# Reshaping a nanobody interface against a VapC toxin

The surface covered by this nanobody consisted of helices, a strand and a loop, with exposed hydrophobic side chains among charged ones. It belonged to a VapC family toxin of a type II toxin-antitoxin system from the DPANN group. All structures and outcomes described here came from computation, not from experiment.

Target sequence: MKQKYYLDTCIWRDYYENRSDKFRPLGEWALELLNLIIKNKDEILVSELVIKELGTEYSKGRIKDLFEINGVTILFIPTLQQQRFEAIKLSQKRKVHASDALHAVLARDNKAILVSRDNHFLELLDIVDVKKPEDLI

Starting nanobody, numbered sequentially along the chain: EVQLVESGGGLVQPGGSLRLSCAASGGTSELYMYGWFRQAPGKEREFVAAIFAEFDLFAYADSVKGRFTISADNSKNTAYLQMNSLKPEDTAVYYCAKMNFTGADDWGQGTLVTVSS

Folding the sequences together gives this model.
């Protein structure tokens, strides 16, 4: 059975820029996760919201290059109006940003693991399975 | 501001093919995607296919994978849905949508596809 992964924007950044903090090789952990996904022939899901968020920092050409990963199946998922409405309600009820709520709703509805290290998702663990790259590798 | 006109619907026998077109007018400078949705009588509208042509990204519903192909011609502001190996369960009104990063969706009026002997 293929596993589906929904990477939030910070994981894409960690991979692309090979980022680290003082003691944590965040980019290398993201790369190791990508290698595991390739090996298992699993899938990465990408939404309009992820592309929009990447677009605040990267040109269209760089975003296109980012998605051209040899051996990875990247699937584009559309956002439905009902999902947008649910995310707004969830954001208000849980006091989280609407964008975080929408990431969670999209990952849940596509039966994907949401990959993130953002603590905001702690408020949404009953909705979606959230993991850090290092917890999957 | 954005208007979408679907065309190409009609009556076809099972196993046949149709090509739907969605001509858009207005708003061409933004990042956007085209989507096709369909609604059979008495059922909710369901996703069929989407394309984000600038990134070579495609999405298909499982029920149409391998049979339907979405494409776009940005020079003509037109999206297409090639439907092959049609089945009676593909009978529906097909809607085109254009979605942009602002979250606003624009919808066409729909085109009827009937697959029947």
């Amino acid at each position: 059975m293929k596993q589906k992964y929904y990477l939030d924007t910070c994981i894409w950044r960690d991979y692309y820029e090979n980022r680290s903090d003082k003691f944590r090789p965040l980019g290398e952990w993201a790369l190791e996760l990508l290698n595991l996904i390739i090996k298992n022939k699993d899938e990465i899901l990408v939404s309009e919201l992820v592309i929009k968020e990447l677009g605040t920092e990267y040109s269209k050409g760089r975003i296109k290059d980012l998605f051209e990963i040899n051996g990875v199946t990247i699937l584009f998922i559309p956002t439905l109006q009902q999902q947008r409405f649910e995310a707004i309600k969830l954001s208000q009820k849980r006091k989280v940003h609407a964008s975080d709520a929408l990431h969670a709703v999209l990952a849940r509805d596509n039966k994907a693991i949401l990959v993130s290290r953002d603590n905001h998702f702690l408020e949404l663990l009953d909705i979606v399975d959230v993991k850090k790259p290092e917890d999957l590798i | 501001e954005v208007q979408l006109v679907e065309s190409g619907g009609g009556l076809v026998q099972p196993g046949g093919s149709l090509r739907l077109s969605c001509a858009a007018s207005g708003g061409t400078s933004e990042l956007y995607m085209y989507g096709w949705f369909r609604q059979a009588p008495g059922k909710e509208r369901e996703f069929v296919a989407a394309i984000f042509a600038e990134f070579d990204l495609f999405a298909y519903a499982d029920s149409v994978k391998g049979r339907f192909t979405i494409s776009a011609d940005n020079s003509k502001n037109t999206a297409y849905l090639q439907m092959n190996s049609l089945k009676p369960e593909d009978t529906a009104v097909y809607y085109c949508a254009k979605m942009n990063f602002t979250g606003a969706d624009d919808w066409g009026q729909g085109t009827l596809v009937t697959v029947s002997s």

In the starting model, the binder's CDR2 loop laid Phe52, Phe55 and Leu57 across a hydrophobic patch that included target Ile51, Ile63 and Phe76. Binder framework residues Phe37 and Phe47 covered target Leu80 and Pro78, while acidic binder side chains paired with target Lys60, Lys64 and Arg84. Each variant was made from the current lead, the best binder up to that point, and compared with it.

## 1. Phe58Leu

The Phe58Leu mutation was predicted to be neutral for binding. Both side chains at this CDR2 position only grazed target Phe76, so the aromatic ring probably had little to contribute. The starting design remained the lead.

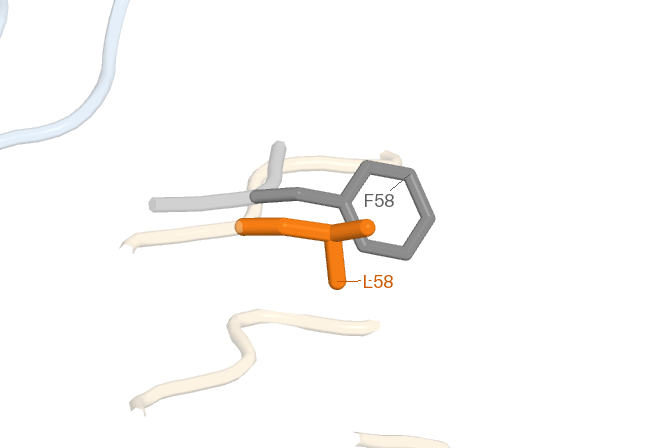
Binder mutation Phe58Leu, with the old side chain gray and the new one orange; target residues, blue in close-ups, are too distant to appear here. Here and below, any dashes link polar atoms that lie close in one sampled model; the text goes by what most predictions agree on, which may be fewer bonds.

## 2. Asp105Tyr

Predicted binding strength for the Asp105Tyr variant was about level with the current lead. In CDR3, a salt bridge to target Arg84 gave way to a hydrogen bond to the backbone of target Thr79. One polar interaction may have compensated for the other, and the mutation was not kept.

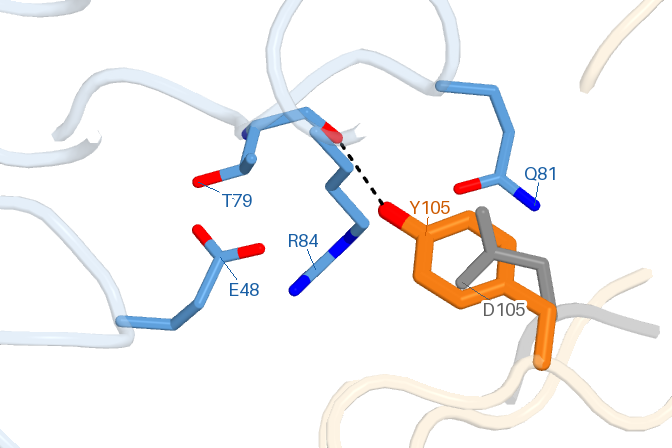
Asp105Tyr with target Glu48, Thr79, Gln81 and Arg84.

## 3. Met33Phe/Phe52Ala/Leu57Asp

Modelling Met33Phe/Phe52Ala/Leu57Asp suggested poorer binding to the target. The original residues had all rested against target Phe76, but the variant could not be placed reliably, leaving its contacts unknown. Added bulk, a missing ring or a charge beside a hydrophobic patch could each have been responsible. The variant was discarded.

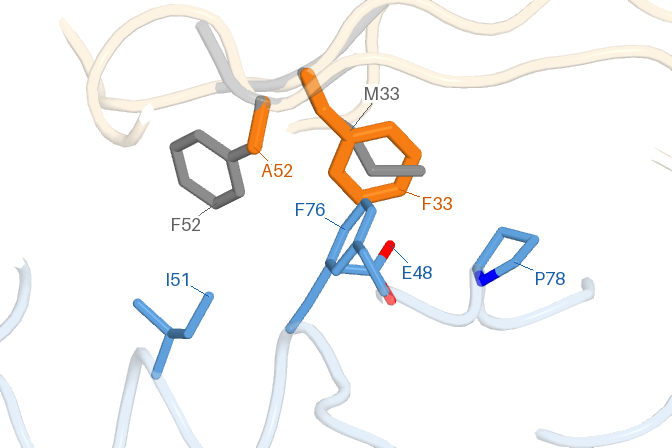
Met33Phe and Phe52Ala superimposed on the earlier pose, with target Glu48, Ile51, Phe76 and Pro78.

## 4. Gly103Arg

The modelled interaction with the target benefited from Gly103Arg. The glycine backbone in CDR3 had hydrogen-bonded to target Arg84, which the new arginine hardly touched. Elsewhere, binder Phe101 gained contact with target Leu102, and binder Glu54 lost its salt bridge to target Lys60. These contacts did not readily explain the gain, although replacing a flexible glycine may have altered the loop. This variant became the current lead.

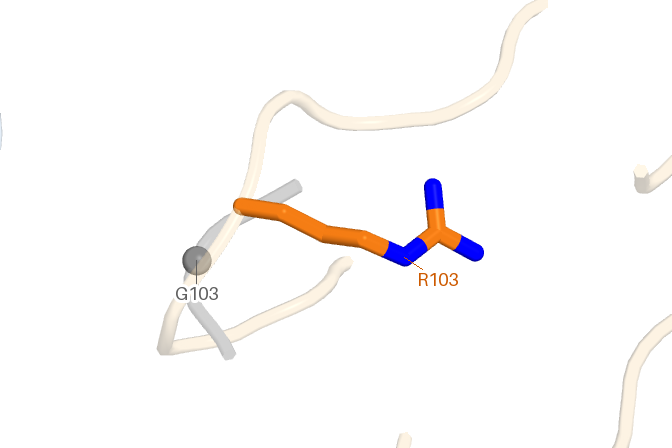
Gly103Arg, with the old binder superimposed on the new pose and no target residue near enough to draw.

## 5. Met33Thr/Phe52Tyr/Phe58Leu

The Met33Thr/Phe52Tyr/Phe58Leu combination was predicted to help binding greatly. In CDR1, Met33 had lain against target Phe76 and Pro78; threonine kept the Phe76 contact and added a hydrogen bond to target Glu48. Binder Tyr52 covered target Glu48, Ile51 and Phe76 as phenylalanine had, Leu58 stayed peripheral, and binder Ala50 gained contact with target Pro78.

Hydroxyl-bearing side chains plausibly suited this boundary between a carboxylate and a hydrophobic patch, although no single mutation could be credited. All three were carried forward in the new lead.

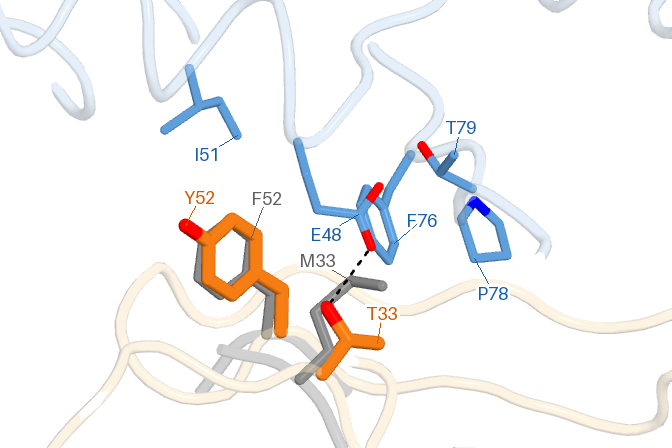
Phe52Tyr and Met33Thr with target Glu48, Ile51, Phe76, Pro78 and Thr79.

## 6. Glu54Asp/Leu58Phe/Phe101Tyr

Computed binding strength for Glu54Asp/Leu58Phe/Phe101Tyr was similar to that of the current lead, which was retained. Binder residue 54 exchanged packing and a salt bridge with target Lys60 for a backbone hydrogen bond to target Lys64. Binder Phe101 had contacted target Leu49, Lys52 and Leu102, whereas tyrosine leaned on target Glu48. With residue 58 still marginal, the new arrangement appeared to be an even trade.

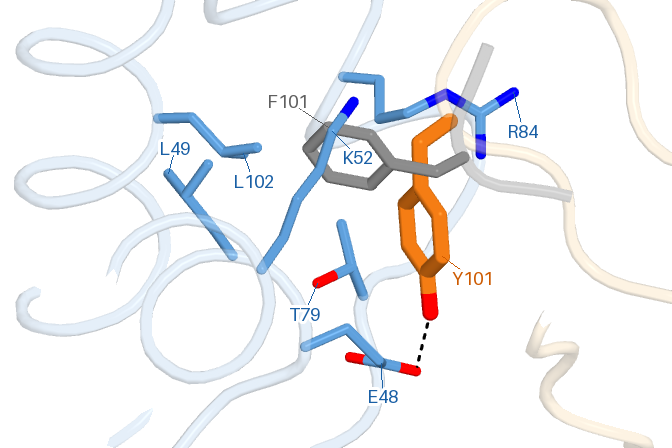
Phe101Tyr among target residues including Glu48, Leu49, Lys52 and Leu102.

## 7. Phe55Val

Modelling Phe55Val suggested weaker binding. The binder's ring had spanned target Ile51, Lys60, Ile63 and Lys64, but valine reached only Lys60 and Ile63. Lysine has a long hydrocarbon stem, so this site probably offered a broad nonpolar surface that valine was too small to cover. New contacts from binder Leu57 to target Ile51 and Phe67 did not make up the loss, and Phe55 was retained.

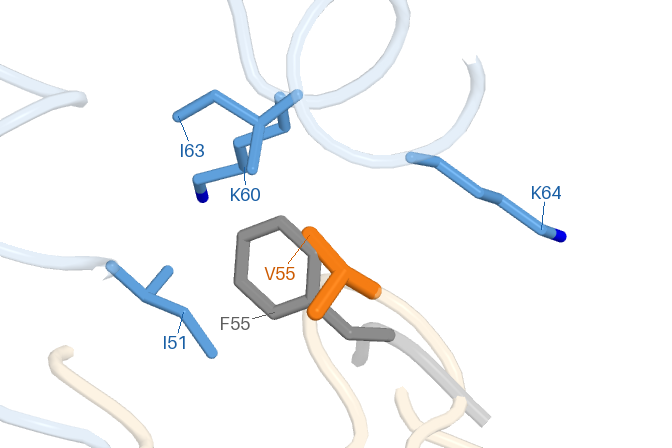
Phe55Val with target Ile51, Lys60, Ile63 and Lys64.

## 8. Tyr52Ser/Leu58Thr/Phe101Val

The predicted interaction was essentially unaffected by Tyr52Ser/Leu58Thr/Phe101Val. Binder Ser52 still touched target Phe76 but no longer Glu48 or Ile51, Val101 settled against target Glu48 and Leu49, and Thr58 remained marginal. Binder Asp105 lost its backbone hydrogen bond to target Gln81, while binder Leu57 gained contact with target Phe67, perhaps offsetting the losses. A ring at position 52 thus seemed dispensable in this setting. The lead did not change.

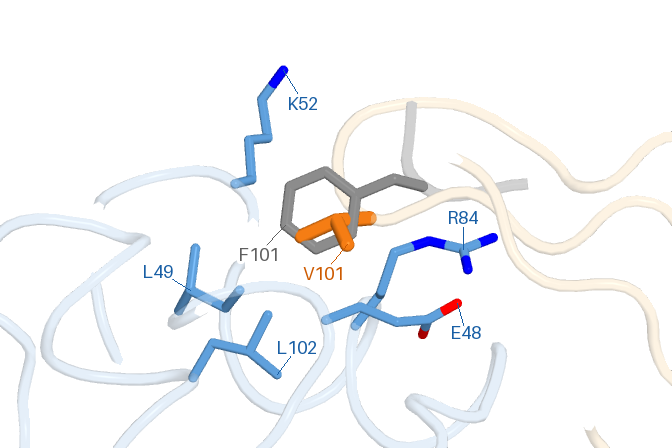
Phe101Val with target Glu48, Leu49, Lys52, Arg84 and Leu102.

## 9. Glu54Asp/Phe55Val/Leu58Thr

The Glu54Asp/Phe55Val/Leu58Thr combination was predicted to hurt binding and was dropped. Binder Asp54 preserved the salt bridge to target Lys60, and Thr58 changed little, but Val55 kept only target Lys64 among the ring's former partners. Since Phe55Val had been unfavorable alone, lost packing there was the likeliest cause.

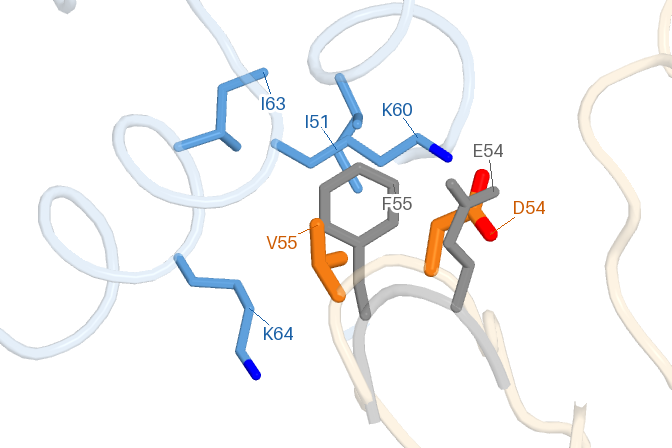
Phe55Val and Glu54Asp with target Ile51, Lys60, Ile63 and Lys64.

## 10. Met99Asn

Predicted binding strength for the Met99Asn variant was far lower than for the current lead. Methionine in CDR3 had rested on target Leu80, whereas the shorter, polar asparagine merely brushed target Glu48. Backbone hydrogen bonds from binder Asn100 to target Arg84 and from binder Asp105 to target Gln81 also disappeared. Met99, which was retained, may therefore have both buried hydrophobic surface and held the loop in position.

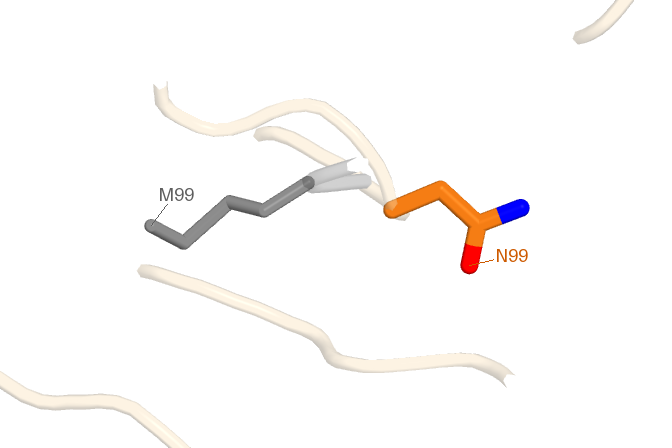
Met99Asn, with the old binder superimposed on the new pose and no target residue near enough to draw.

## 11. Glu54Asp/Leu58Thr/Asn100Thr

Modelling Glu54Asp/Leu58Thr/Asn100Thr suggested essentially unchanged binding. Binder Thr100 kept the hydrogen bond to target Arg84, as was reasonable for a bond made through the backbone. Binder Asp54 gave up the salt bridge to target Lys60 for a backbone hydrogen bond to target Lys64, and Thr58 stayed at the margin. None of the mutations was adopted.

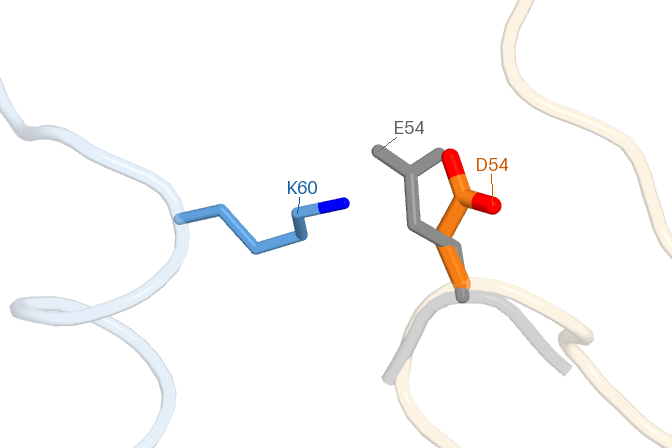
Glu54Asp beside target Lys60.

## 12. Leu58Ile

The computed interaction was about the same with Leu58Ile, and the lead stood. Isoleucine, like leucine, made only glancing contact with target Phe76, so moving the side chain's branch point presumably altered little at the interface.

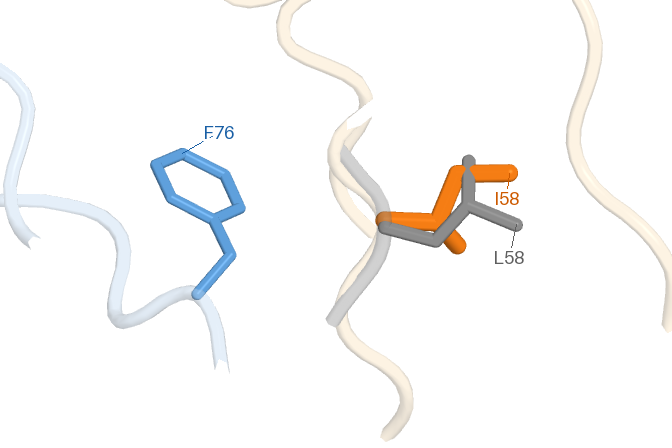
Leu58Ile beside target Phe76.

## 13. Tyr52Phe/Leu57Ile/Leu58Glu

The Tyr52Phe/Leu57Ile/Leu58Glu combination was predicted to hurt binding severely and was rejected. Binder residue 52 lost contact with target Phe76, which Glu58 scarcely touched, while Ile57 kept that contact and added target Ile51. Binder Ala50 and Ala59 both came away from target Pro78, and binder Phe55 from target Lys64. The pattern suggested a general loosening of CDR2 that could not be assigned to one mutation.

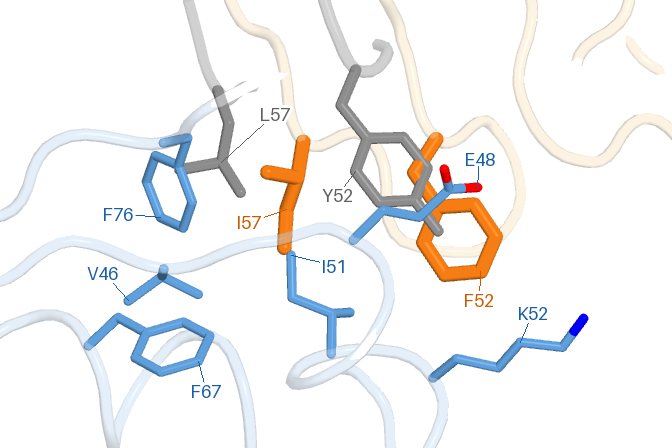
Tyr52Phe and Leu57Ile among target residues including Glu48, Ile51, Phe67 and Phe76.

## 14. Leu58Thr/Phe101Met/Ala104Tyr

Computed binding strength for Leu58Thr/Phe101Met/Ala104Tyr was higher than for the current lead. Binder Ala104 had barely reached target Gln81, but tyrosine lay against target Phe85. Binder Met101 contacted target Glu48 and Leu49 in place of Leu49, Lys52 and Leu102, and Thr58 remained peripheral.

The new aromatic pairing was a plausible source of the gain, since it could bury additional hydrophobic surface, but Ala104Tyr was not tested alone. The variant became the lead with all three mutations.

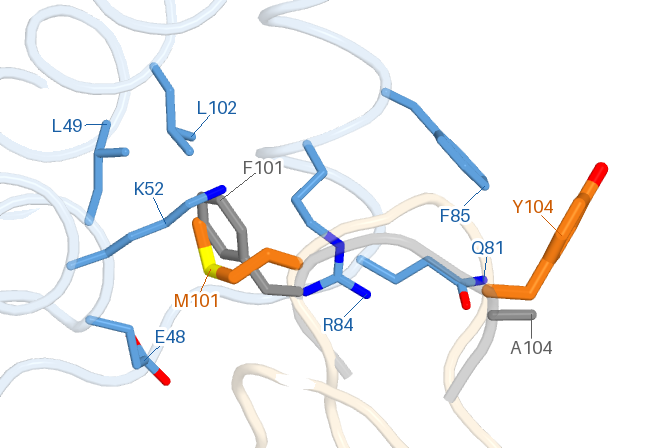
Phe101Met and Ala104Tyr among target residues including Glu48, Leu49, Gln81 and Phe85.

## 15. Leu31Tyr/Met101Val/Thr102Asp

Modelling Leu31Tyr/Met101Val/Thr102Asp suggested little change in binding. Binder Tyr31 reached target Ile51 and Lys60, where leucine had lacked a stable partner, and Val101 preserved the contacts of methionine. Binder residue 102, formerly just brushing target Arg84, formed a salt bridge with target Lys52. These additions may have been offset by the cost of desolvation and by the loss of binder Glu54's backbone hydrogen bond to target Lys60. The lead was retained.

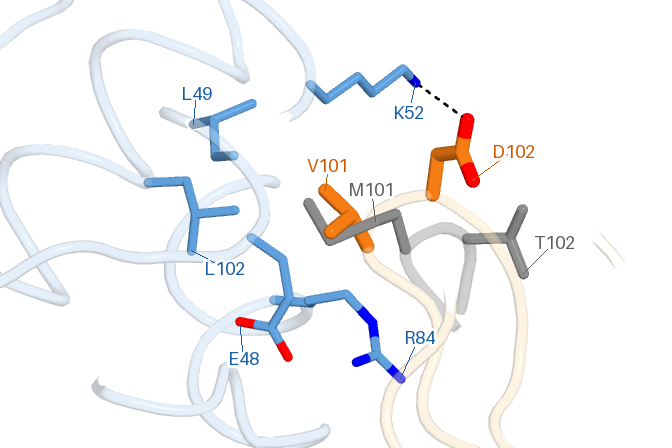
Met101Val and Thr102Asp with target Glu48, Leu49, Lys52, Arg84 and Leu102.

## 16. Phe55Val/Asp56Gly/Met101Val

The predicted interaction suffered greatly with Phe55Val/Asp56Gly/Met101Val, which was discarded. Binder Val55 held only target Lys64, and Val101 merely skimmed target Glu48 and Arg84. Binder Met99 also left target Leu80, and binder Glu54 lost its bond to target Lys60. Residue 56 had no stable contact before or after, although glycine might have loosened CDR2 and compounded the loss of the ring.

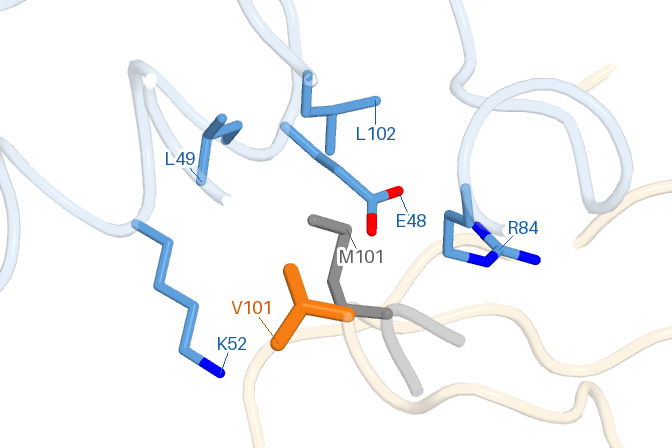
Met101Val with target Glu48, Leu49, Lys52, Arg84 and Leu102.

## 17. Phe55Val

In the current lead, Phe55Val alone was predicted to hurt binding severely. The binder shifted, and residue 55 left target Ile51, Lys60 and Ile63 to lie against Lys64, Phe67 and Glu68. Binder Tyr32 moved onto target Ile51 and Lys60, but binder Thr33 lost its hydrogen bond to target Glu48, and binder Phe37 and Ala50 parted from target Leu80 and Pro78. The ring thus appeared to help orient the whole nanobody, and it was kept.

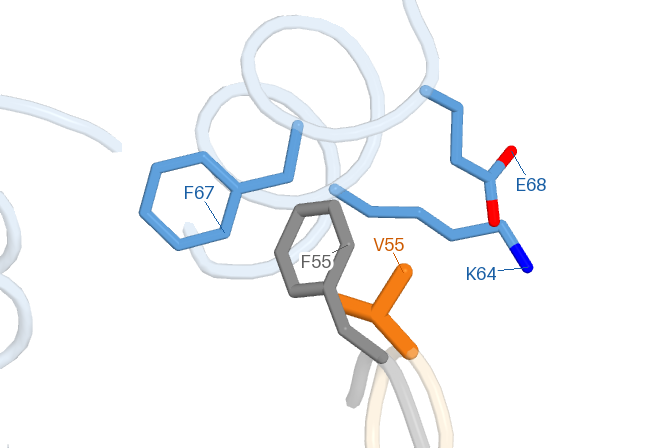
Phe55Val, with the old binder superimposed on the new pose, beside target Lys64, Phe67 and Glu68.

## 18. Leu31Tyr/Phe55Val/Tyr104Asp

Expected binding strength for Leu31Tyr/Phe55Val/Tyr104Asp was lower than for the current lead. Binder Val55 again retained only target Lys64, Asp104 gave up close packing with target Phe85, and Tyr31 found no stable partner. Removing the rings at 55 and 104 probably cost hydrophobic contact, although the contacts did not clearly explain why the penalty was milder than for Phe55Val alone in this lead. The variant was not adopted.

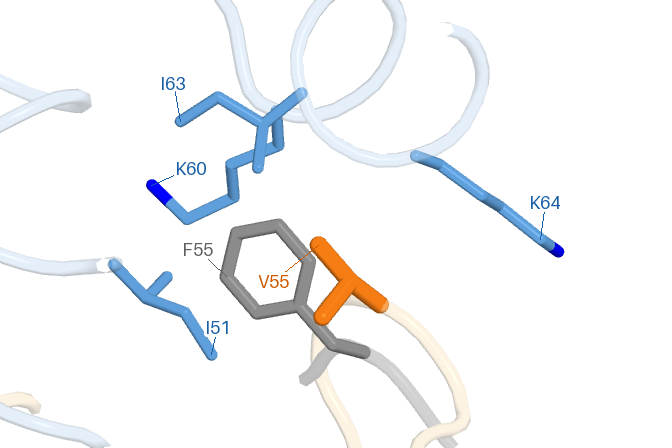
Phe55Val with target Ile51, Lys60, Ile63 and Lys64.

## The final design and the target's preferences

Variant 14 was the best design overall, with predicted binding far better than at the start and a confidently modelled interface. It carried Met33Thr/Phe52Tyr/Phe58Thr/Phe101Met/Gly103Arg/Ala104Tyr.

Final sequence: EVQLVESGGGLVQPGGSLRLSCAASGGTSELYTYGWFRQAPGKEREFVAAIYAEFDLTAYADSVKGRFTISADNSKNTAYLQMNSLKPEDTAVYYCAKMNMTRYDDWGQGTLVTVSS

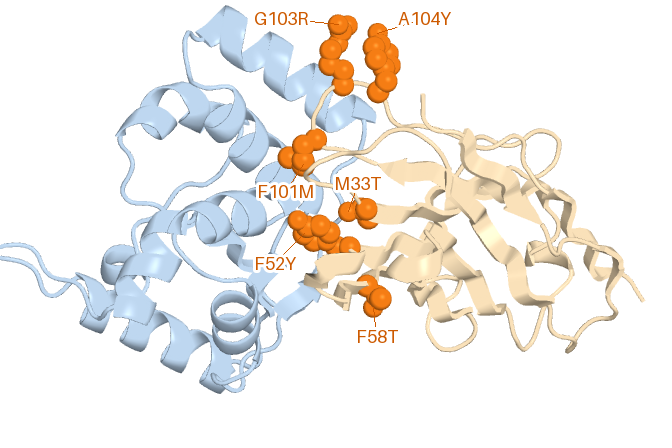
The final complex, with the target pale blue, the binder pale orange and side chains that differ from the start as orange spheres.

The predictions most clearly favored hydrophobic anchors at binder positions 55 and 99: a phenylalanine ring among target Ile51, Lys60, Ile63 and Lys64, and a long nonpolar side chain on target Leu80. They also preferred arginine to glycine at 103, for unclear reasons. Combined mutations supported a small hydrogen-bond donor at 33 facing target Glu48, tyrosine at 52 and leucine at 57 beside target Phe76, and an aromatic side chain at 104 against target Phe85.

Binder positions 54, 100 and 101 accepted alternatives, as did 58 among uncharged residues, and variants that gained or lost a salt bridge often ranked no differently. The predictions argued against valine at 55, a short polar residue at 99, and combinations that disturbed the binder's packing over target Phe76 and Pro78.